# Reading a nanobody interface with dynein light chain

The starting design is a 122-residue nanobody aimed at a protostome dynein light chain. Modelling cannot settle how it sits on the target, so its contacts are uncertain. All structures and shifts in binding here come from computation, not experiment.

Target sequence: MNNSVIKNADMSHQMQKHALAVGIDSVRKYELEKDIADQLKKEFDTRYGPTWHCIVGRNFGSSVTHEPDSFIYFYVEKYAVLLYKSG

Starting design: QVQLQESGGGLVQPGGSLRLSCAASGFSLSDYGVSWVRQAPGEGREWVSRIRAQFGFKYYADSVKGRFTIARDNVKNTLYLLMDSLKSDDTAVYYCARPEGYGAPMDELGYWGQGTQVTVSS

Numbering runs sequentially along each chain, without an antibody scheme. Residues belong to the binder unless marked as the target's, and each trial is made from, and compared with, the best design so far.

## The binding loops

Trial 1 makes Tyr59Asn in CDR2. Would you keep it or drop it?

Result: Drop it; predicted binding suffers. Asparagine offers less packing surface than tyrosine, though without a reliable pose that explanation is a guess.

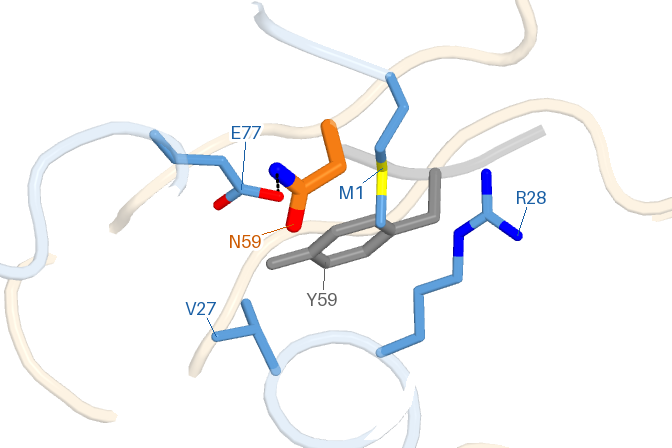
Tyr59Asn, old side chain gray and new orange, with target residues including Val27, Arg28 and Glu77 in blue. These views use one predicted model apiece and draw its polar contacts as dashes; the discussion ignores those that don't recur across predictions.

Trial 2 shortens a polar CDR2 side chain with Gln54Ser. Does that make a better or a worse binder?

Result: Neither; the prediction stays comparable, and Gln54 remains.

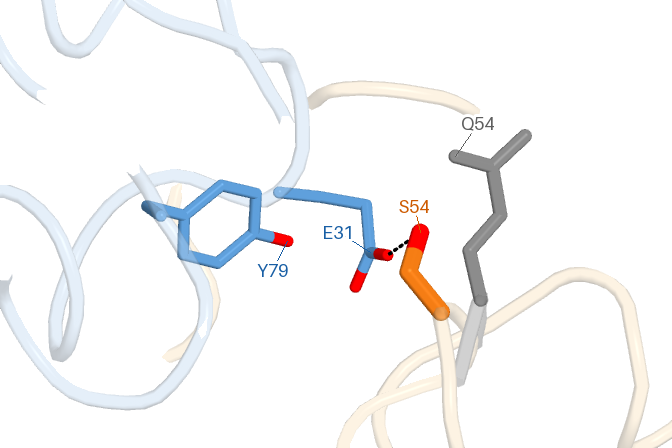
Gln54Ser with target Glu31 and Tyr79.

Trial 3 spans CDR2 and CDR3 with Phe55Leu + Gly103Lys. How would binding shift?

Result: It is predicted to weaken. Either the lost ring or the long, charged newcomer could be responsible.

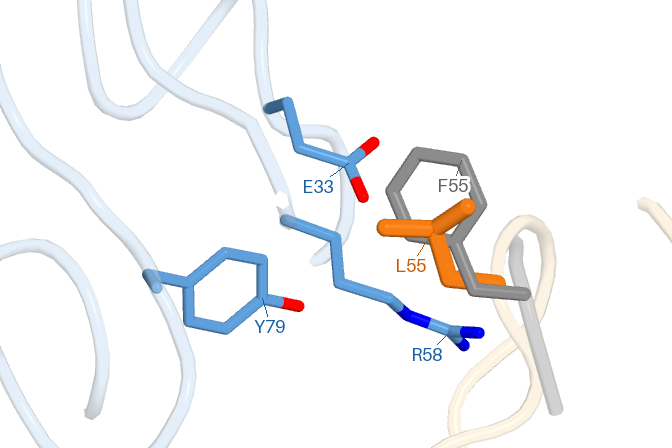
Phe55Leu with target Glu33, Arg58 and Tyr79, the old binder overlaid on the new pose.

Trial 4 adds bulk to CDR1 with Gly33Leu. Should we worry about binding?

Result: Yes, it is predicted to worsen. Perhaps this position has little room for a large side chain.

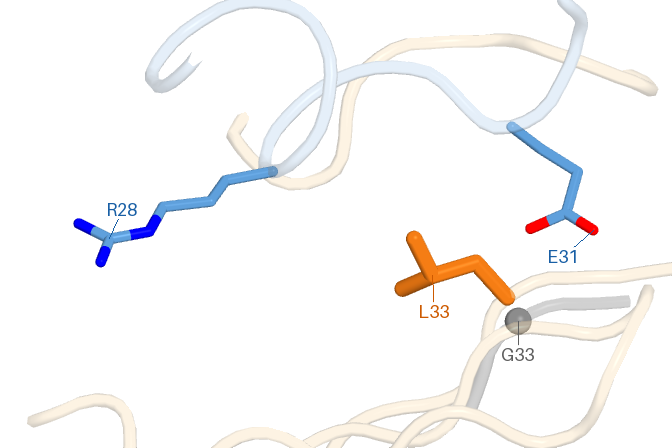
Gly33Leu with target Arg28 and Glu31.

Trial 5 swaps in Leu29Ile + Met106Gly, in CDR1 and CDR3. Would that be an upgrade?

Result: No, a predicted downgrade. The pose is still unsettled, and this pair alone cannot tell us which substitution hurts.

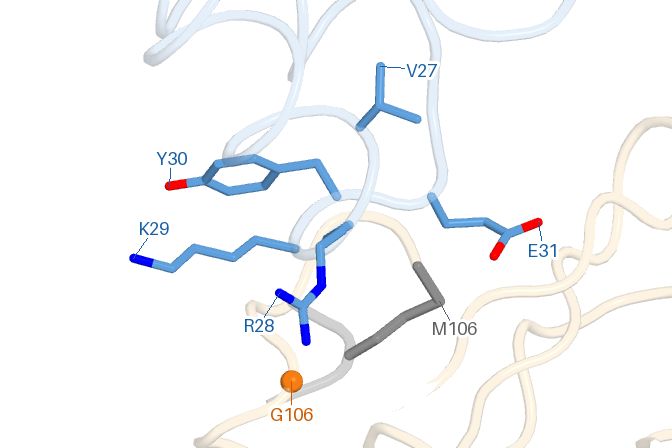
Met106Gly with target residues Val27 through Glu31.

Trial 6 makes Met106Gly by itself. How does this variant compare with the best design so far?

Result: It is computed to bind more weakly. Losing methionine is enough to do harm, possibly by removing packing surface or loosening the loop.

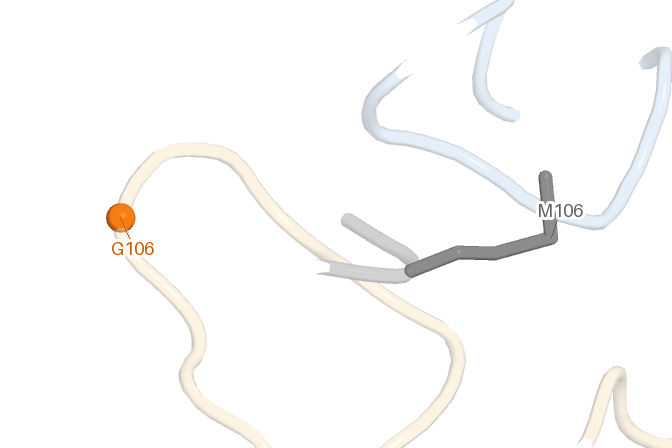
Met106Gly, the old binder overlaid on the new pose, with no target residue near enough to draw.

Trial 7 removes a CDR3 hydroxyl with Tyr102Phe. Keep it or drop it?

Result: Either way; predicted binding holds about level. The hydroxyl seems to matter little here, and the starting design stays in place.

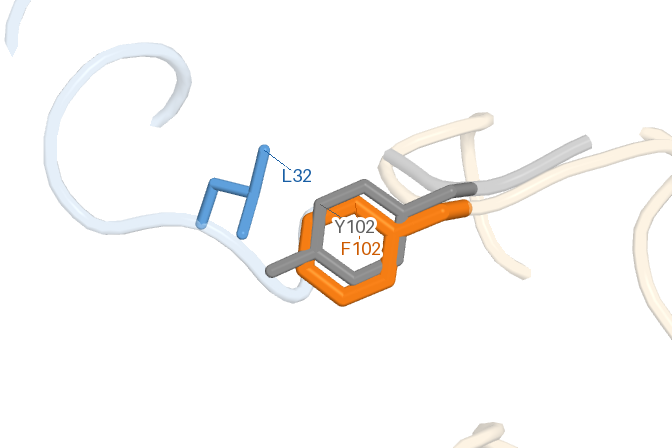
Tyr102Phe with target Leu32.

Trial 8 alters CDR2 and CDR3 with Phe57Leu + Gly103Ser. Is this a better or a worse binder?

Result: A better one, by prediction, and both substitutions are carried forward. A credible pose now appears, with Leu57 resting against target Glu77 and Ser103 hydrogen bonding to Lys34 and Asp35 in a target helix. Serine's small polar side chain may anchor CDR3 as glycine cannot, but the credit belongs to the pair.

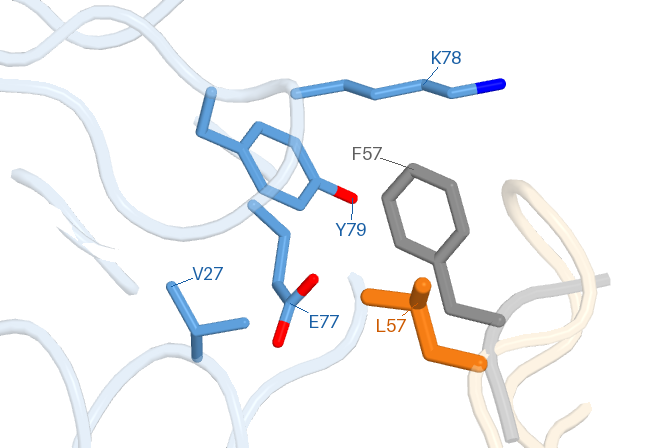
Phe57Leu with target Val27, Glu77, Lys78 and Tyr79.

## The target's helix end and Glu31

Trial 9 is Arg52Gly + Met106Arg. In CDR2, Arg52 hydrogen bonds to the backbone of target Val27, Tyr30 and Glu31 and to target Tyr79, and forms a salt bridge with that glutamate. Met106 lies against target Lys29, their backbones hydrogen bonded. How would binding shift?

Result: It is predicted to weaken sharply, and the pose becomes uncertain. Glycine cannot replace arginine's network, while Arg106 may be repelled by target Lys29.

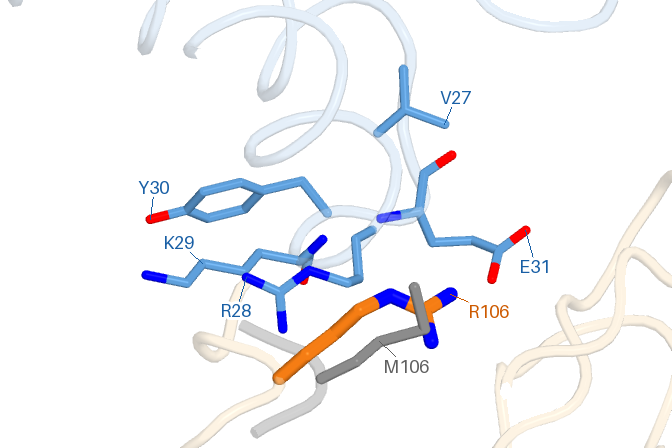
Met106Arg with target Val27 through Glu31, the variant overlaid on the earlier pose.

Trial 10, Arg50Glu + Arg52Val, changes the same Arg52 along with Arg50, which leans on target Arg28 and hydrogen bonds to its backbone. Is there cause for worry?

Result: Yes, predicted binding is far worse, with no dependable pose. Valine's side chain cannot hydrogen bond, and a more negative CDR2 probably suits target Glu31 poorly.

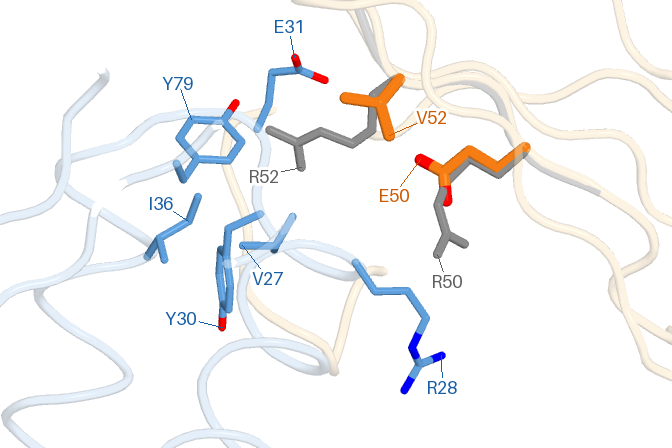
Arg50Glu + Arg52Val overlaid on the earlier pose, with target residues including Arg28, Glu31 and Tyr79.

Trial 11 is Ala53Trp + Tyr102Phe. Ala53 touches target Glu31 and bonds to it through its own backbone, while Tyr102 rests on target Leu32. Would this be an upgrade?

Result: No, a computed downgrade, and the placement turns unclear. Crowding by tryptophan is plausible, since Tyr102Phe alone is neutral, although that comparison uses the starting design.

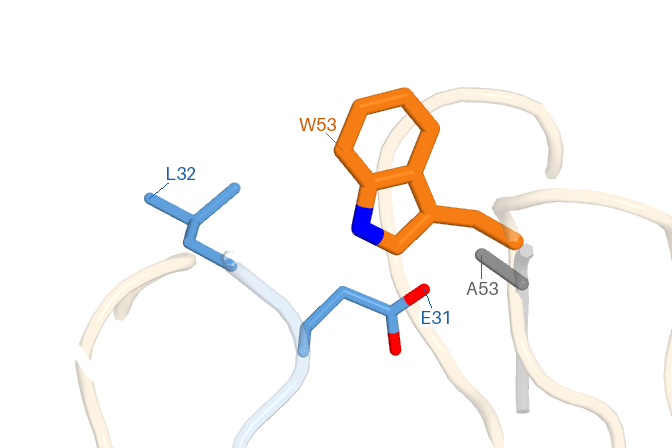
Ala53Trp with target Glu31 and Leu32.

Trial 12 is Gly33Arg + Arg50Lys. Gly33 just grazes target Glu31, and Arg50 holds target Arg28. How does the variant compare?

Result: It is predicted to bind much more weakly and has no settled pose. Arginine may be too large at position 33, as leucine may be, or lysine may fail to reproduce Arg50's contacts.

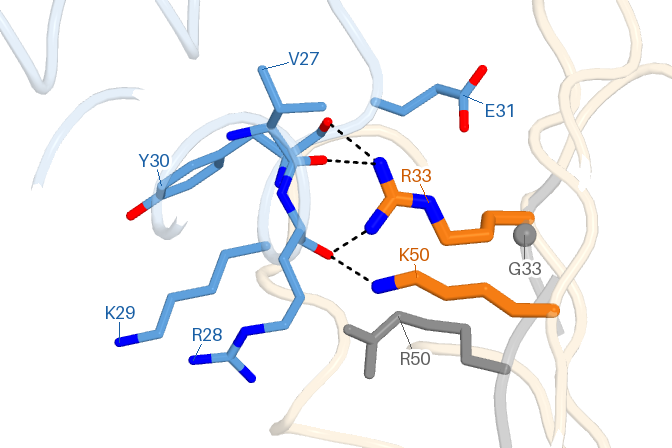
Gly33Arg + Arg50Lys with target Val27 through Glu31.

## The target's Leu32 loop and Tyr79 strand

Trial 13, Tyr102Arg, replaces the ring lying on target Leu32. Would you keep it or drop it?

Result: Keep it; predicted binding improves greatly, making this the best design so far. Arg102 still lies on target Leu32, Met106 gains contact with target Tyr30, and Arg50 loses its hydrogen bond to target Arg28. These changes hardly explain so large a gain. Arginine's hydrocarbon stem may preserve packing while its charge complements target Glu31 and Asp35, though no new salt bridge appears.

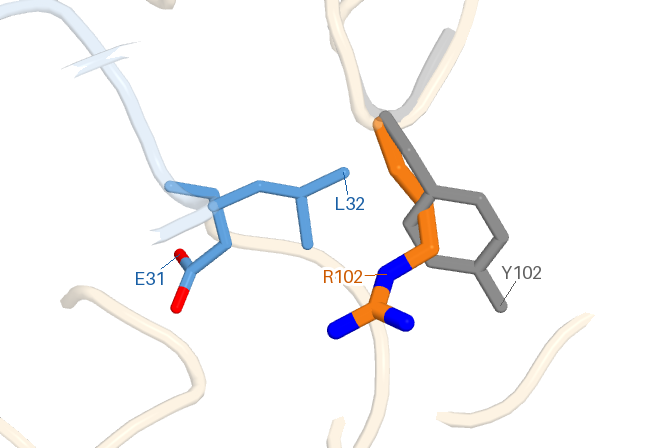
Tyr102Arg with target Glu31 and Leu32.

Trial 14 is Gln54Met + Leu57Lys. Gln54 touches and hydrogen bonds to target Tyr79, its backbone bonding to target Glu31, and Leu57 meets target Glu77. A better binder or a worse one?

Result: A far worse one, as modelled. Met54 keeps the other contacts but loses the hydrogen bond to target Tyr79. Lys57 meets target Glu77 without forming a salt bridge, and Tyr59 gains a hydrogen bond to that glutamate. The lost bond may matter, but neither substitution is isolated.

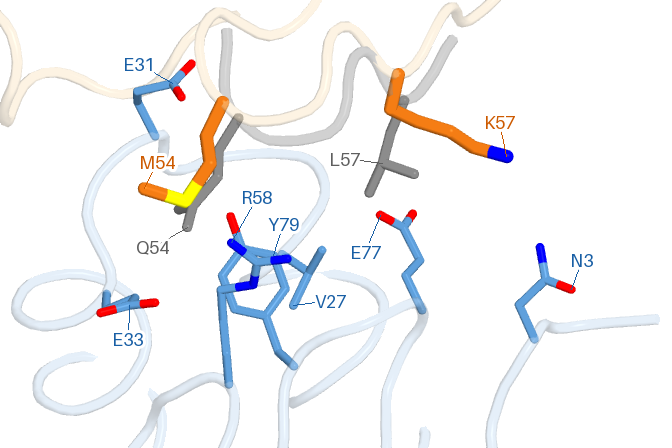
Gln54Met + Leu57Lys with target residues including Glu31, Glu77 and Tyr79.

Trial 15, Ala53Met + Arg102Gln, changes the residues touching target Glu31 and Leu32, respectively. How would binding shift?

Result: It is expected to fall steeply. Both replacements retain those contacts and Tyr59 bonds to target Glu77, but Arg52 loses its salt bridge and Met106 leaves target Tyr30. Added bulk at 53 or lost charge at 102 could be the cause.

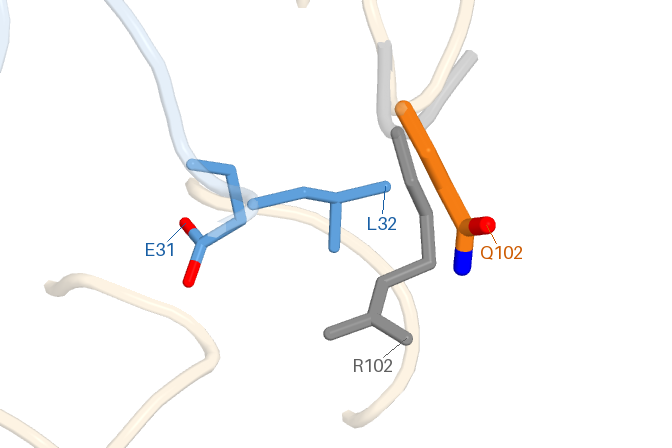
Arg102Gln with target Glu31 and Leu32.

Trial 16, Leu57Ile + Arg102Pro, changes the side chains against target Glu77 and Leu32. Should we be concerned?

Result: Yes, binding is predicted to worsen. Both new residues only brush the target, and Arg52's salt bridge goes, although Tyr59 now touches and bonds to target Glu77. Isoleucine's branching and proline's short, rigid ring probably fit less snugly.

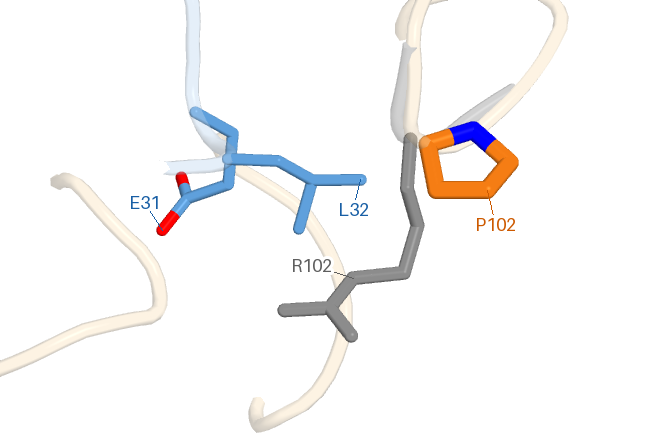
Arg102Pro with target Glu31 and Leu32.

## Around the target's Tyr30

Trial 17 is Ser103Gly + Met106Gly. Ser103 bonds to target Lys34 and Asp35, and Met106 spreads across target Lys29, Tyr30 and Glu31. Would this swap be an upgrade?

Result: No, a large predicted downgrade. Serine's hydrogen bonds and methionine's packing vanish, though the backbone bond to target Lys29 survives. Backbone contact alone seems too little to hold this loop well.

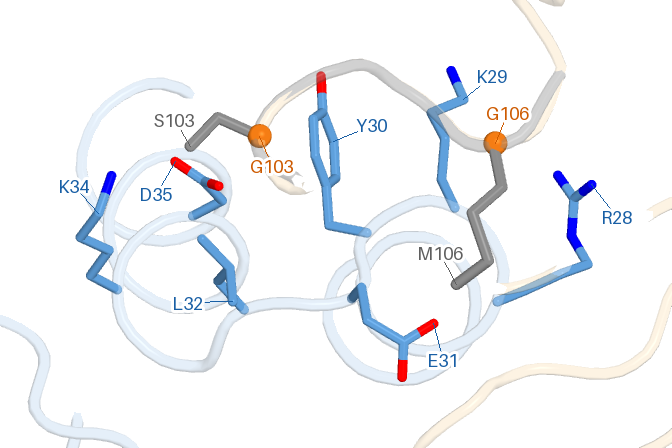
Ser103Gly + Met106Gly with target residues including Lys29, Tyr30, Lys34 and Asp35.

Trial 18 is Gly33Ser + Arg52Lys. Gly33 skims target Glu31, while Arg52 salt-bridges it and bonds to the target's backbone and Tyr79. How does this variant compare with the best design so far?

Result: It is predicted to bind more tightly, and both substitutions stay. Lys52 keeps hydrogen bonds to target Val27, Tyr30 and Tyr79, but now only rests against target Glu31, which Ser33 skims and Ala53 no longer packs against. Met106 gains contact with target Arg28. The salt bridge thus appears dispensable; lysine's compact amine may suit the backbone carbonyls, though serine could also contribute.

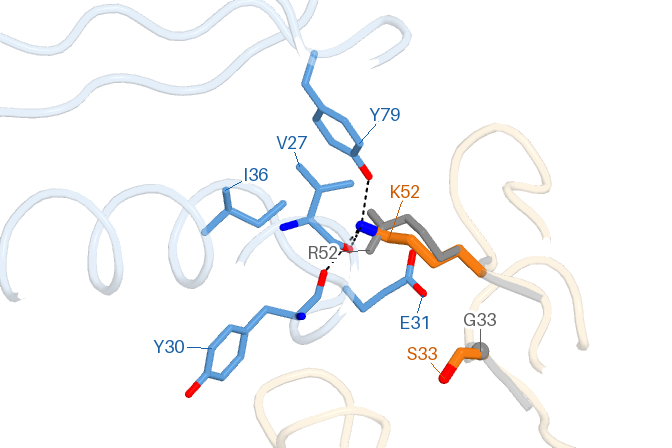
Gly33Ser + Arg52Lys with target Val27, Tyr30, Glu31, Ile36 and Tyr79.

## The whole interface

The overall best design carries Gly33Ser + Arg52Lys + Phe57Leu + Tyr102Arg + Gly103Ser. Its interface is confidently modelled, and its predicted binding is far better than the start's.

Final design: QVQLQESGGGLVQPGGSLRLSCAASGFSLSDYSVSWVRQAPGEGREWVSRIKAQFGLKYYADSVKGRFTIARDNVKNTLYLLMDSLKSDDTAVYYCARPEGRSAPMDELGYWGQGTQVTVSS

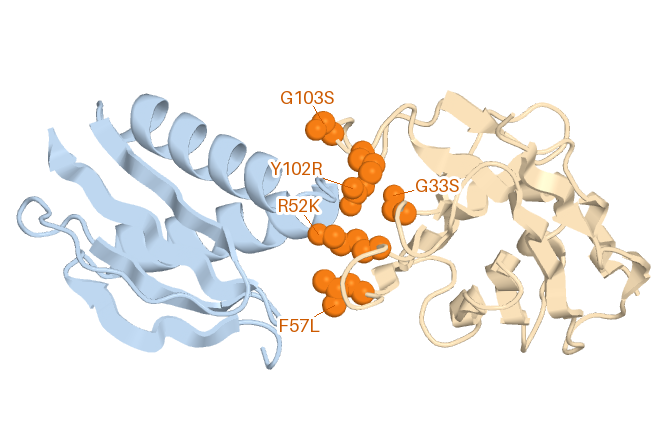
The final complex, target pale blue and binder pale orange, with side chains that differ from the start as orange spheres.

So what does this target want? In CDR2, the predictions favor a positive hydrogen bond donor at 52, reaching the backbone of target Val27 and Tyr30. The backbones of Ala53 and Gln54 hold target Glu31, and the polar Gln54 also bonds to target Glu33 and Tyr79. Around them, Phe55 covers target Arg58, Lys78 and Tyr79, Leu57 meets target Glu77, and Tyr59 meets target Arg28.

In CDR3, they favor arginine at 102 over target Leu32, a small hydroxyl side chain at 103 for target Lys34 and Asp35, and a long nonpolar methionine at 106, which joins Pro105 against target Lys29 and Tyr30.

They disfavor glycine at 106 and, on evidence mostly from paired substitutions, bulk at 33 or 53 and loss of the positive side chains at 52 or 102.